# Designing a nanobody against a Brevundimonas nucleotidyltransferase

## The target and its site

The target is a Brevundimonas protein containing a polymerase beta nucleotidyltransferase domain, and the sequence used may cover just that domain. The binder is a nanobody, a single antibody domain, numbered here sequentially along its chain.

Target sequence: MRRAIALTRLRHLEPTLRGQGVDHLYLFGSVARDEARATSDVDVAFDVRPGASFDAFDQGRICLDLAEALGVSAVDFVERRTFSPRFAREVEPELLRVF

Starting nanobody: EVQLVESGGGLVQPGGSLRLSCAASGRTLSSYNTAWFRQAPGQEREFVAGINWNGGRTLYADSVRGRFTNSRDNSKNTLYLQMNSLRAEDTAVYYCAAVPAAGVVGFRNPRLFDYWGQGTLVTVSS

In silico complex, binder last:
């Protein structure tokens, strides 16, 4: 999936995702670098709005909704505050803010 | 820190079966998402199968669906990969991997995983 297409589709979801407790959304990985192949997964990071009721079931449901909206078989959906030090060092430089 | 050790690899004929084990120590797997990956020579590491922290969600790569079964035994702190109907293209080094489950949904990107085993070689050849 091309970076510009992913950004456009994800930005369309902003009101819905904010209503579900997502404060910020980011792309990372091959799509964010615009190096994705047709079979590449889409990697998405997010922040939860302070005070929102947000659990593992919410996260799983949103992940499925994102995959459907993007037209891909699977999406990785990772909360940014849970990044390990290694993951943060690798991923933070390539994060692309969606909203 | 969780430590992971794979075992059960070996040489098997096409159409055969093999069961891989991944023994975990240092921490219980009940708070980790886990997955199996494989890497053939000259290829990138490829997702095979994943299972979430509570065992309620299991995912398979399309290339192995229906042939491989991923499972976890919490009492033994061990993951298993049952591989049936093996083919030459299944030849690879197989790795188990783990990441703390909080805030992570997904098992397909190897970059998500902090903890890895050393790998076990599976060779499918006549």
């Amino acid at each position: 999936m091309r970076r510009a297409i992913a950004l456009t589709r994800l930005r369309h979801l902003e009101p819905t995702l904010r209503g579900q407790g997502v404060d910020h959304l980011y792309l990372f990985g091959s799509v964010a670098r615009d190096e994705a192949r047709a079979t590449s997964d889409v990697d998405v990071a997010f922040d939860v709005r302070p005070g929102a009721s947000f659990d593992a079931f919410d996260q799983g449901r949103i992940c499925l909704d994102l995959a459907e909206a993007l037209g891909v078989s699977a999406v990785d959906f990772v909360e940014r505050r849970t990044f390990s030090p290694r993951f943060a060092r690798e991923v933070e430089p390539e994060l692309l803010r969606v909203f | 820190e969780v430590q992971l050790v794979e075992s059960g690899g070996g040489l098997v004929q096409p159409g055969g079966s093999l069961r891989l084990s991944c023994a975990a120590s240092g921490r219980t797997l009940s708070s980790y998402n886990t997955a199996w990956f494989r890497q053939a020579p000259g290829q990138e590491r490829e997702f095979v199968a994943g299972i979430n922290w509570n065992g309620g969600r299991t995912l398979y790569a399309d290339s192995v669906r229906g042939r491989f079964t991923n499972s976890r035994d919490n009492s033994k702190n061990t993951l298993y990969l049952q591989m049936n109907s093996l083919r030459a293209e299944d030849t690879a080094v197989y790795y188990c991997a783990a990441v703390p489950a909080a805030g992570v949904v997904g098992f397909r990107n190897p970059r998500l995983f902090d903890y890895w085993g050393q790998g076990t070689l599976v060779t499918v050849s006549s």

The site centres on a target strand running from Val75 to Glu79. Around it lie helices carrying Gln59 and Cys63, and Arg86, Phe87, Glu90 and Glu94, with the acidic Asp41 and Asp43 nearby. The starting nanobody reaches this surface mainly through its CDR3 loop.

All structures and effects described here are computed, not measured. Each round makes one edit to the working design, the best so far, and is judged against it.

## CDR3 and neighbouring CDR2

Round 1. What does editing the binder's Val105 to Ile do to binding?

Prediction: It impairs it. Val105 rests against the target's Gln59 and Cys63, and its backbone hydrogen-bonds to that of Phe77. Isoleucine is only one carbon larger, yet the variant has no reliable docked position, so there are no new contacts to explain the decline. Valine stays.

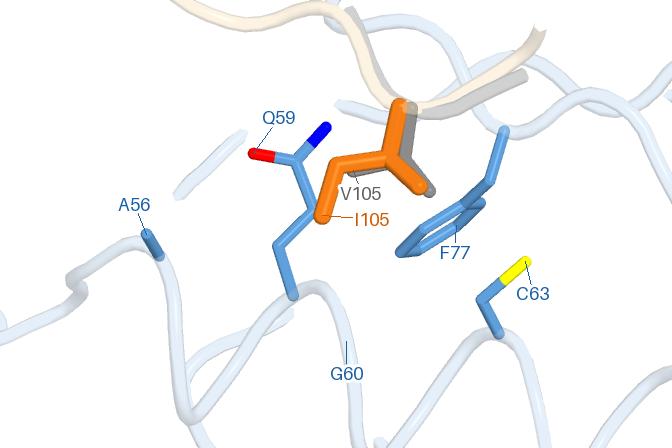
Val105 to Ile near the target's Gln59, Cys63 and Phe77, with the old side chain gray, the new one orange and target residues blue. These views use one predicted model apiece and draw its polar contacts as dashes; some don't hold up in repeat predictions, and the text doesn't count them.

Round 2. Where does the Arg57 to Met variant land relative to the working design?

Prediction: Far above it. In CDR2, Arg57 only grazes the target's Leu64, and methionine makes no lasting contact. Elsewhere, the binder's Arg108 stops packing against the target's Ala74. Removing a charge beside a hydrophobic residue may help, but the contacts do not explain so large a gain. Met57 is carried forward.

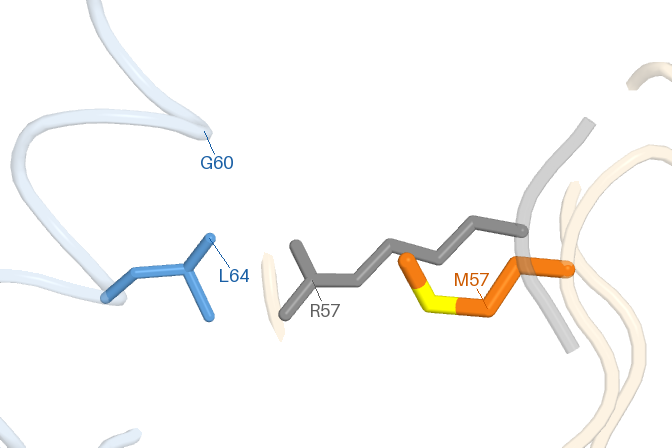
Arg57 to Met, with the target's Gly60 and Leu64.

Round 3. Is binding lost when Asn109 goes to Tyr?

Prediction: Yes, it declines sharply. Asn109 hydrogen-bonds to the target's Asp43, whereas the tyrosine variant finds no convincing placement. A short amide suits a nearby carboxylate, and a long aromatic side chain probably cannot reproduce that geometry. Asn109 remains.

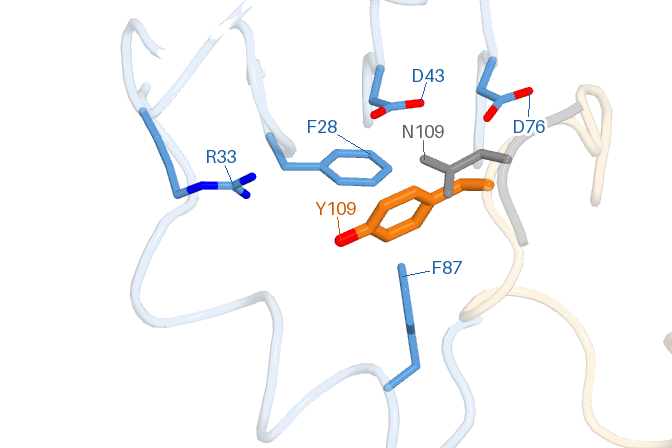
Asn109 to Tyr, with the target's Arg33, Asp43, Asp76 and Phe87.

## The loop along the target's strand

Round 4. Is editing Val104 to Asn likely to harm binding?

Prediction: Yes, severely. Val104 sits against the target's Val78. Asparagine instead meets the target's Phe46, Phe54 and Gln59 and hydrogen-bonds to Glu79 and Thr82, while the binder's Ala102 and Arg108 also gain contacts. However, the binder's Gly103 loses its hydrogen bonds to the target's Gln59 and Glu79, and Val105 leaves Gln59. The loop appears to have shifted, and its new contacts do not seem to repay the loss. Val104 is kept.

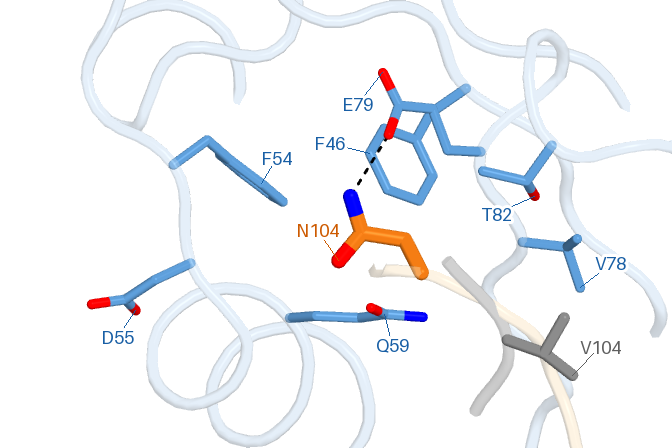
Val104 to Asn, with the target's Phe46, Phe54, Gln59, Val78, Glu79 and Thr82.

Round 5. Does Gly106 to Lys undermine the working design's hold on the target?

Prediction: Yes, badly. Gly106 lies just within reach of the target's Asp76. A lysine might seem a natural partner for that acid, but no dependable complex emerges. The loop may need glycine's small size or backbone freedom here, and glycine stays.

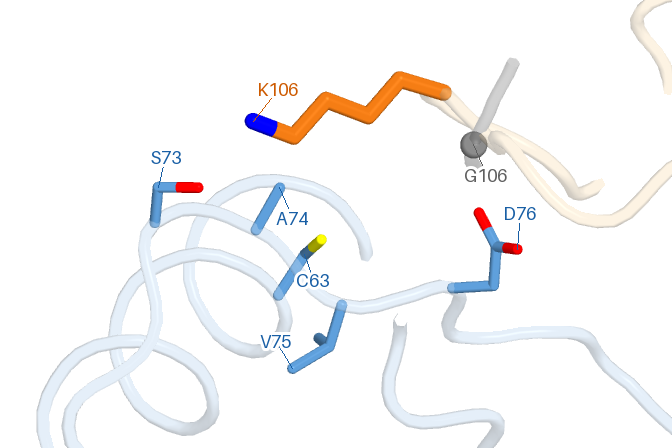
Gly106 to Lys, with the target's Cys63, Ala74, Val75 and Asp76.

Round 6. What does Phe107 to Met do to binding?

Prediction: It improves it. Both side chains merely brush the target's Asp76, and the binder's Arg108 even loses its salt bridge to the target's Asp41. No new contact accounts for the gain, though flexible methionine may fit the loop more easily than a ring. Met107 joins the working design.

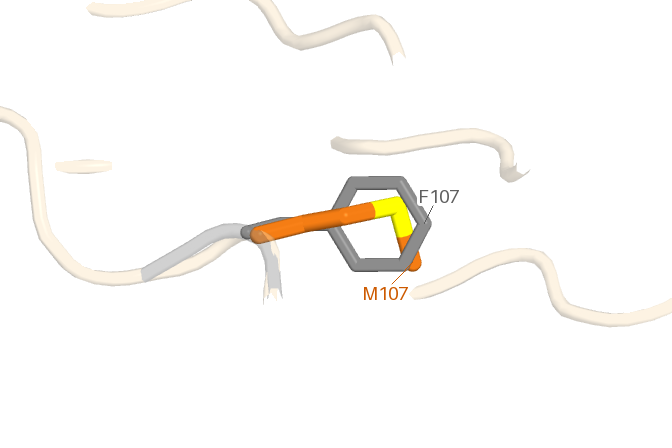
Phe107 to Met, with no target residue close enough to be drawn.

Round 7. Where does Gly103 to Asn land relative to the working design?

Prediction: Far below it. Gly103 hydrogen-bonds through its backbone to the target's Gln59 and to the backbone of Glu79. With asparagine, the placement of the nanobody becomes uncertain. Such a close backbone approach may leave no room for a side chain, and Gly103 is retained.

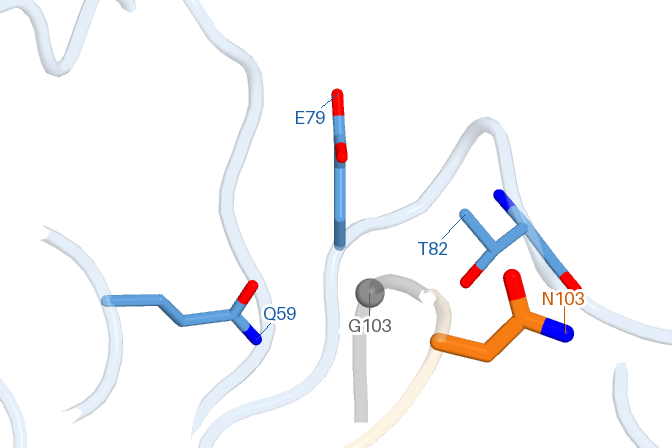
Gly103 to Asn, overlaid on the earlier design's pose, with the target's Gln59, Glu79 and Thr82.

Round 8. Is binding lost with Met107 to His?

Prediction: Yes, it falls steeply. Where methionine hardly meets the target's Asp76, His107 forms a backbone hydrogen bond to it, so the contacts do not explain the fall. Both rings seen here, phenylalanine and histidine, fare worse than methionine, hinting that a flexible chain fits better. Met107 stays.

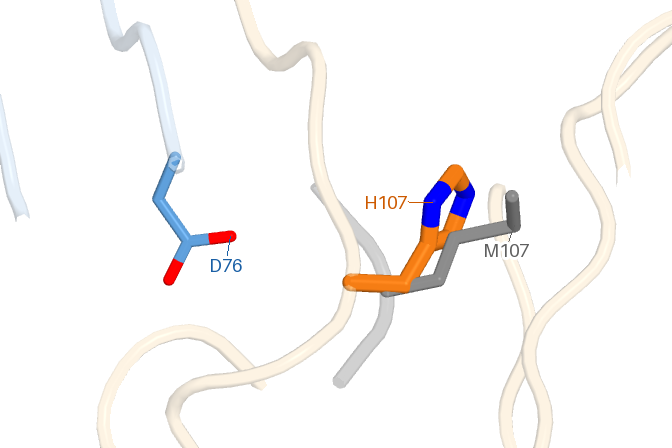
Met107 to His, with the target's Asp76.

Round 9. Is Arg108 to Leu likely to be harmful?

Prediction: Yes, very harmful. By now Arg108 only skims the target's Asp41 and Ala74, yet the leucine variant has no trustworthy docking. A positive charge may still be useful near this acidic surface without a steady salt bridge. Arginine is kept.

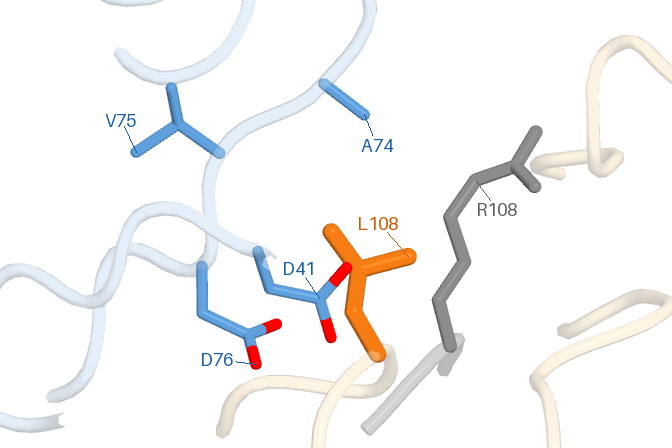
Arg108 to Leu, with the target's Asp41, Ala74, Val75 and Asp76.

Round 10. Does Val104 to Tyr undermine the working design?

Prediction: Yes, greatly. Valine's contact with the target's Val78 gives way to a complex that cannot be modelled with confidence. Together with the asparagine result, this suggests that the position wants a side chain both compact and nonpolar. Val104 remains.

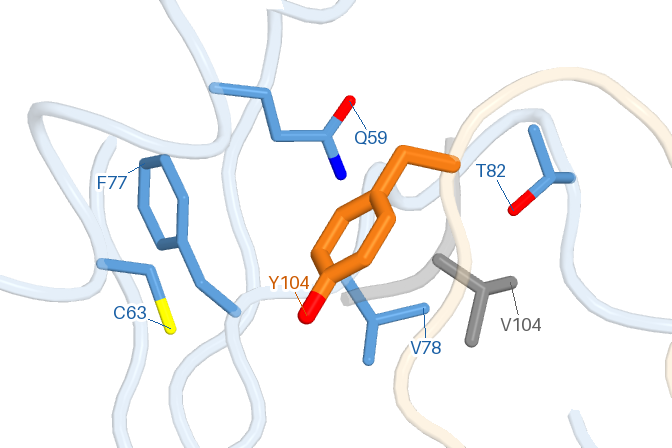
Val104 to Tyr, with the target's Gln59, Phe77, Val78 and Thr82.

## The flanking helices and CDR2

Round 11. What does Arg111 to Lys do to binding?

Prediction: It impairs it greatly. Arg111 forms salt bridges with the target's Glu90 and Glu94. Lysine keeps the Glu94 bridge, the backbone hydrogen bond to the target's Arg86 and the closeness to its like-charged Arg33, but loses Glu90. Arginine's broad guanidinium group can probably span both acids where lysine's single amine cannot. Arg111 stays.

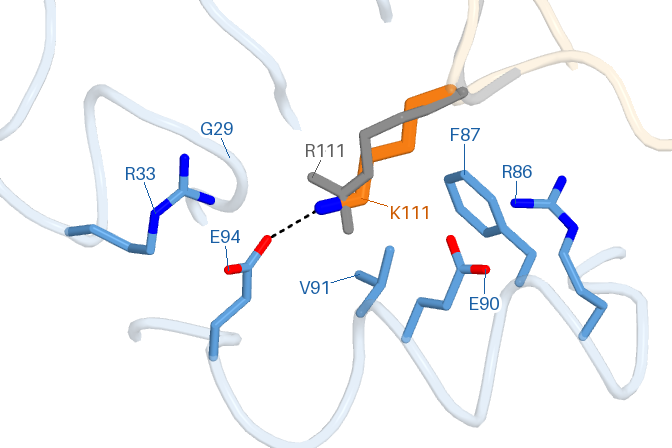
Arg111 to Lys, with the target's Arg33, Arg86, Glu90 and Glu94.

Round 12. Where does Val105 to Ile land, now that the working design carries Met57 and Met107?

Prediction: Above it. Isoleucine keeps valine's packing against the target's Gln59 and Cys63 and the backbone bond to Phe77. Its extra carbon may fill the space better, but the same edit was unfavorable in round 1, so any benefit seems to depend on one or both methionines. Ile105 is carried forward.

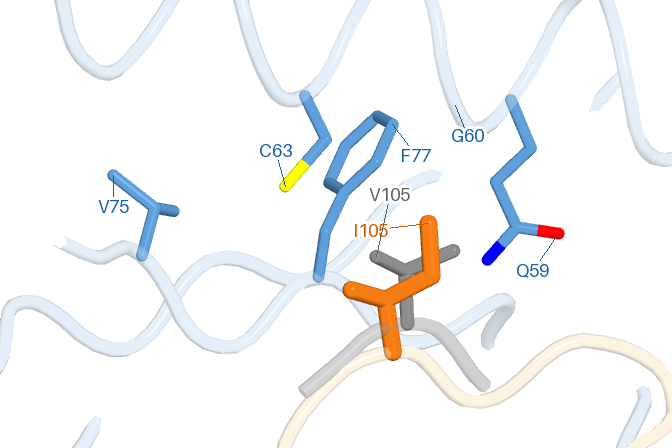
Val105 to Ile, with the target's Gln59, Gly60, Cys63 and Phe77.

Round 13. Is binding lost with Gly56 to Ser?

Prediction: No, it is about the same. Neither glycine nor serine at this CDR2 position keeps up any contact with the target, which likely explains why the small addition is tolerated. The working design keeps Gly56.

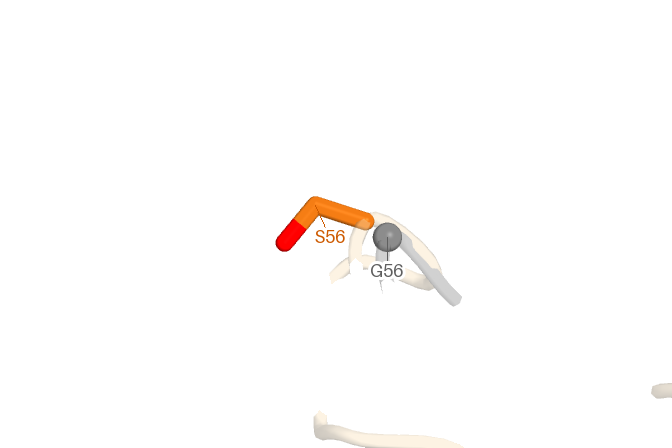
Gly56 to Ser, with no target residue near enough to be shown.

## The strand and its surroundings

Round 14. Is Ile105 to His likely to be harmful?

Prediction: Yes, strongly so. Histidine gives up isoleucine's contacts with the target's Gln59, Cys63 and Phe77 and lies against Val78 and Thr82 instead. The binder's Val104 loses the target's Val78, while Arg108 regains its contact with Ala74. The polar ring seems to pull the loop out of register with the strand. Ile105 is retained.

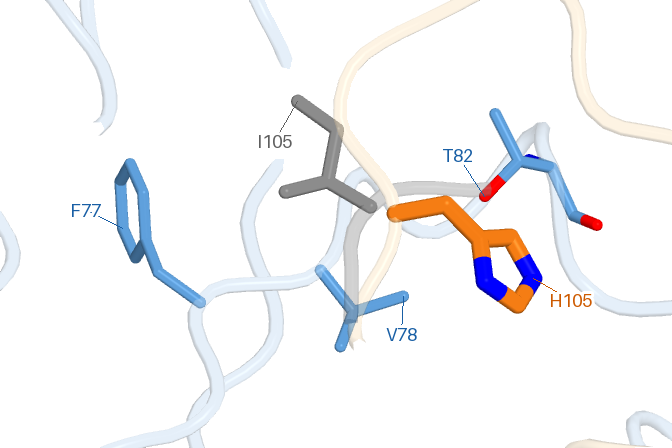
Ile105 to His, with the old binder overlaid on the new pose and the target's Phe77, Val78 and Thr82 shown.

Round 15. Does Gly103 to Ser undermine the working design?

Prediction: Yes, severely. Glycine's backbone bonds to the target's Gln59 and Glu79 are replaced by no credible docked arrangement. Even a small side chain appears to be too much, whether through crowding or by restricting backbone angles. Glycine stays.

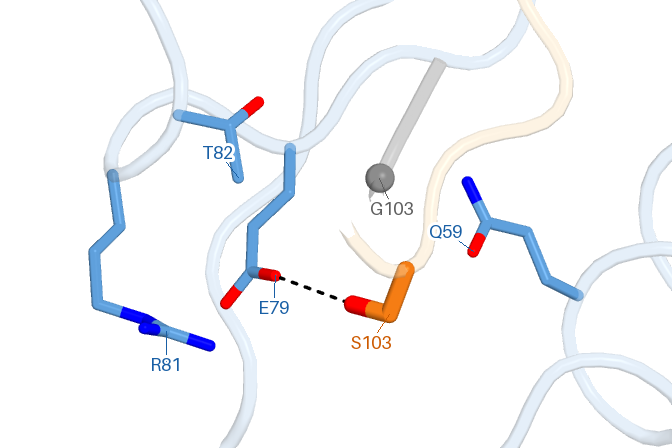
Gly103 to Ser, with the target's Gln59, Glu79, Arg81 and Thr82.

Round 16. What does Gly106 to Pro do to binding?

Prediction: It impairs it heavily. Glycine's faint contact with the target's Asp76 becomes proline packing against Phe77, and the binder's Ala102, Val104 and Arg111 pick up the target's Thr82, Ala56 and Phe87, respectively. But the binder's Gly103 loses its hydrogen bonds, and Val104 leaves the target's Val78. Rigid proline probably reshapes the loop, which, like the lysine result, points to a need for glycine. Gly106 remains.

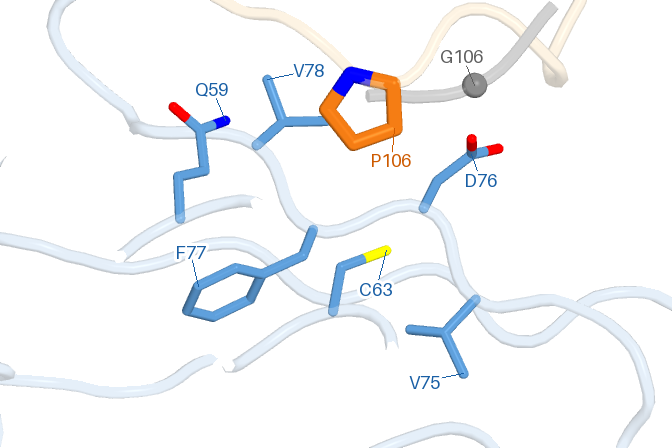
Gly106 to Pro, with the target's Gln59, Asp76, Phe77 and Val78.

Round 17. Where does Gly103 to Asn land with Ile105 in the working design?

Prediction: Far below it. As in round 7, a glycine bonded to the target's Gln59 and Glu79 gives way to a variant with no dependable pose. Isoleucine nearby does not rescue this edit, and Gly103 is kept.

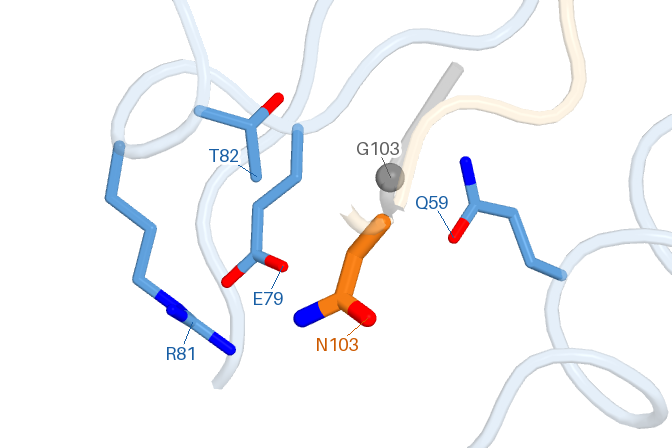
Gly103 to Asn, with the target's Gln59, Glu79, Arg81 and Thr82.

Round 18. Is binding lost with Arg111 to Trp?

Prediction: Yes, it drops sharply. Arginine bridges the target's Glu90 and Glu94 and also hydrogen-bonds to the backbone of Glu90. Tryptophan is bulky and uncharged, so it cannot make those salt bridges, a likely reason why its variant has no settled placement. Arg111 stays.

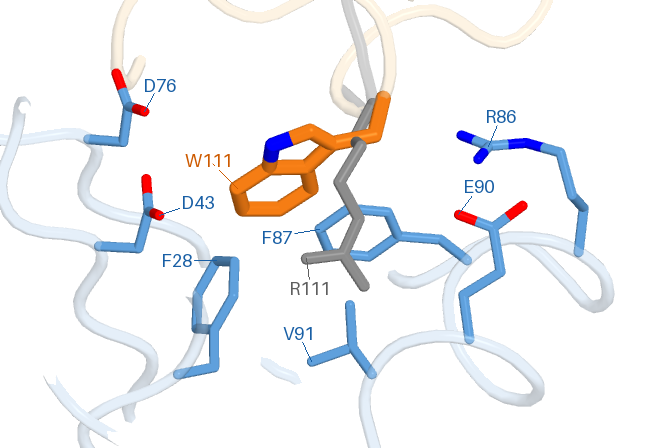
Arg111 to Trp, overlaid on the earlier design's pose, with the target's Arg86, Phe87, Glu90 and Val91.

Round 19. Is Ile105 to Tyr likely to be harmful?

Prediction: Yes, very much so. Tyrosine preserves isoleucine's contacts with the target's Gln59, Cys63 and Phe77 and adds packing against Gly60 and Phe77. The binder's Arg108 also recovers its salt bridge to the target's Asp41. These contacts do not explain the decline, although the large ring may strain the fit. Ile105 remains.

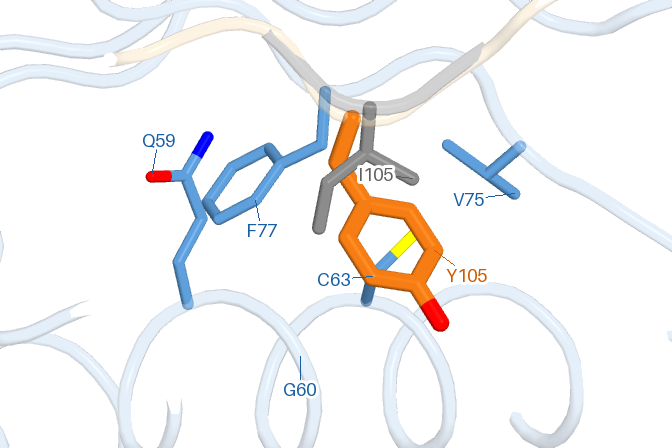
Ile105 to Tyr, with the target's Gln59, Gly60, Cys63 and Phe77.

## The whole interface

The best design overall comes from round 12 and carries Arg57 to Met, Phe107 to Met and Val105 to Ile. It is predicted to bind far better than the starting nanobody, with a confidently modelled interface.

Final nanobody: EVQLVESGGGLVQPGGSLRLSCAASGRTLSSYNTAWFRQAPGQEREFVAGINWNGGMTLYADSVRGRFTNSRDNSKNTLYLQMNSLRAEDTAVYYCAAVPAAGVIGMRNPRLFDYWGQGTLVTVSS

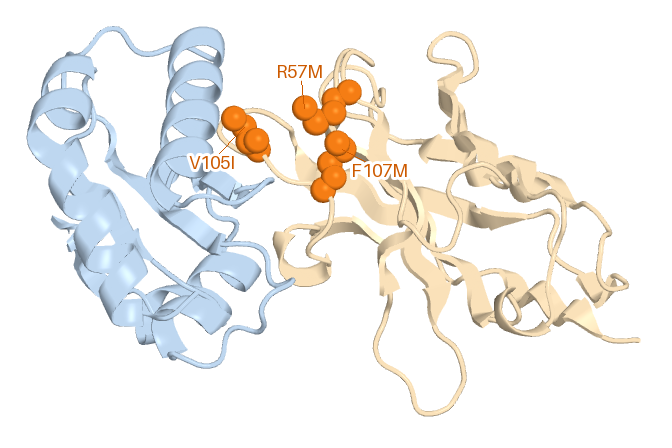
The final complex, with the target pale blue, the binder pale orange and the side chains that differ from the start as orange spheres.

The predictions favor a CDR3 whose backbone lies closely along the target's strand, with Gly103 bonded to the target's Glu79 and Gln59, and Ile105 bonded to Phe77. They favor glycine at binder positions 103 and 106, and compact, branched hydrophobic side chains between them: Val104 against the target's Val78, and Ile105 against its Gln59 and Cys63. Isoleucine's advantage appears only with the methionines at 57 and 107 present, and both of those help despite making little or no contact.

Further along the binder, the predictions favor Arg108 near the target's Asp41, the short amide of Asn109 for Asp43, and arginine specifically at 111 for Glu90 and Glu94. The binder's Leu112 packs against the target's Asp76 and Phe87, Phe113 offers its backbone to Arg86, and Asp114 engages Ser84 and Arg86. These three are never edited, so their preferences are untested.

The predictions argue against replacing either CDR3 glycine, placing rings at 104, 105, 107, 109 or 111, putting a polar amide at 104, or giving up either Arg108 or Arg111. They also warn against trusting added contacts, especially when these cost the loop its backbone bonds to the strand.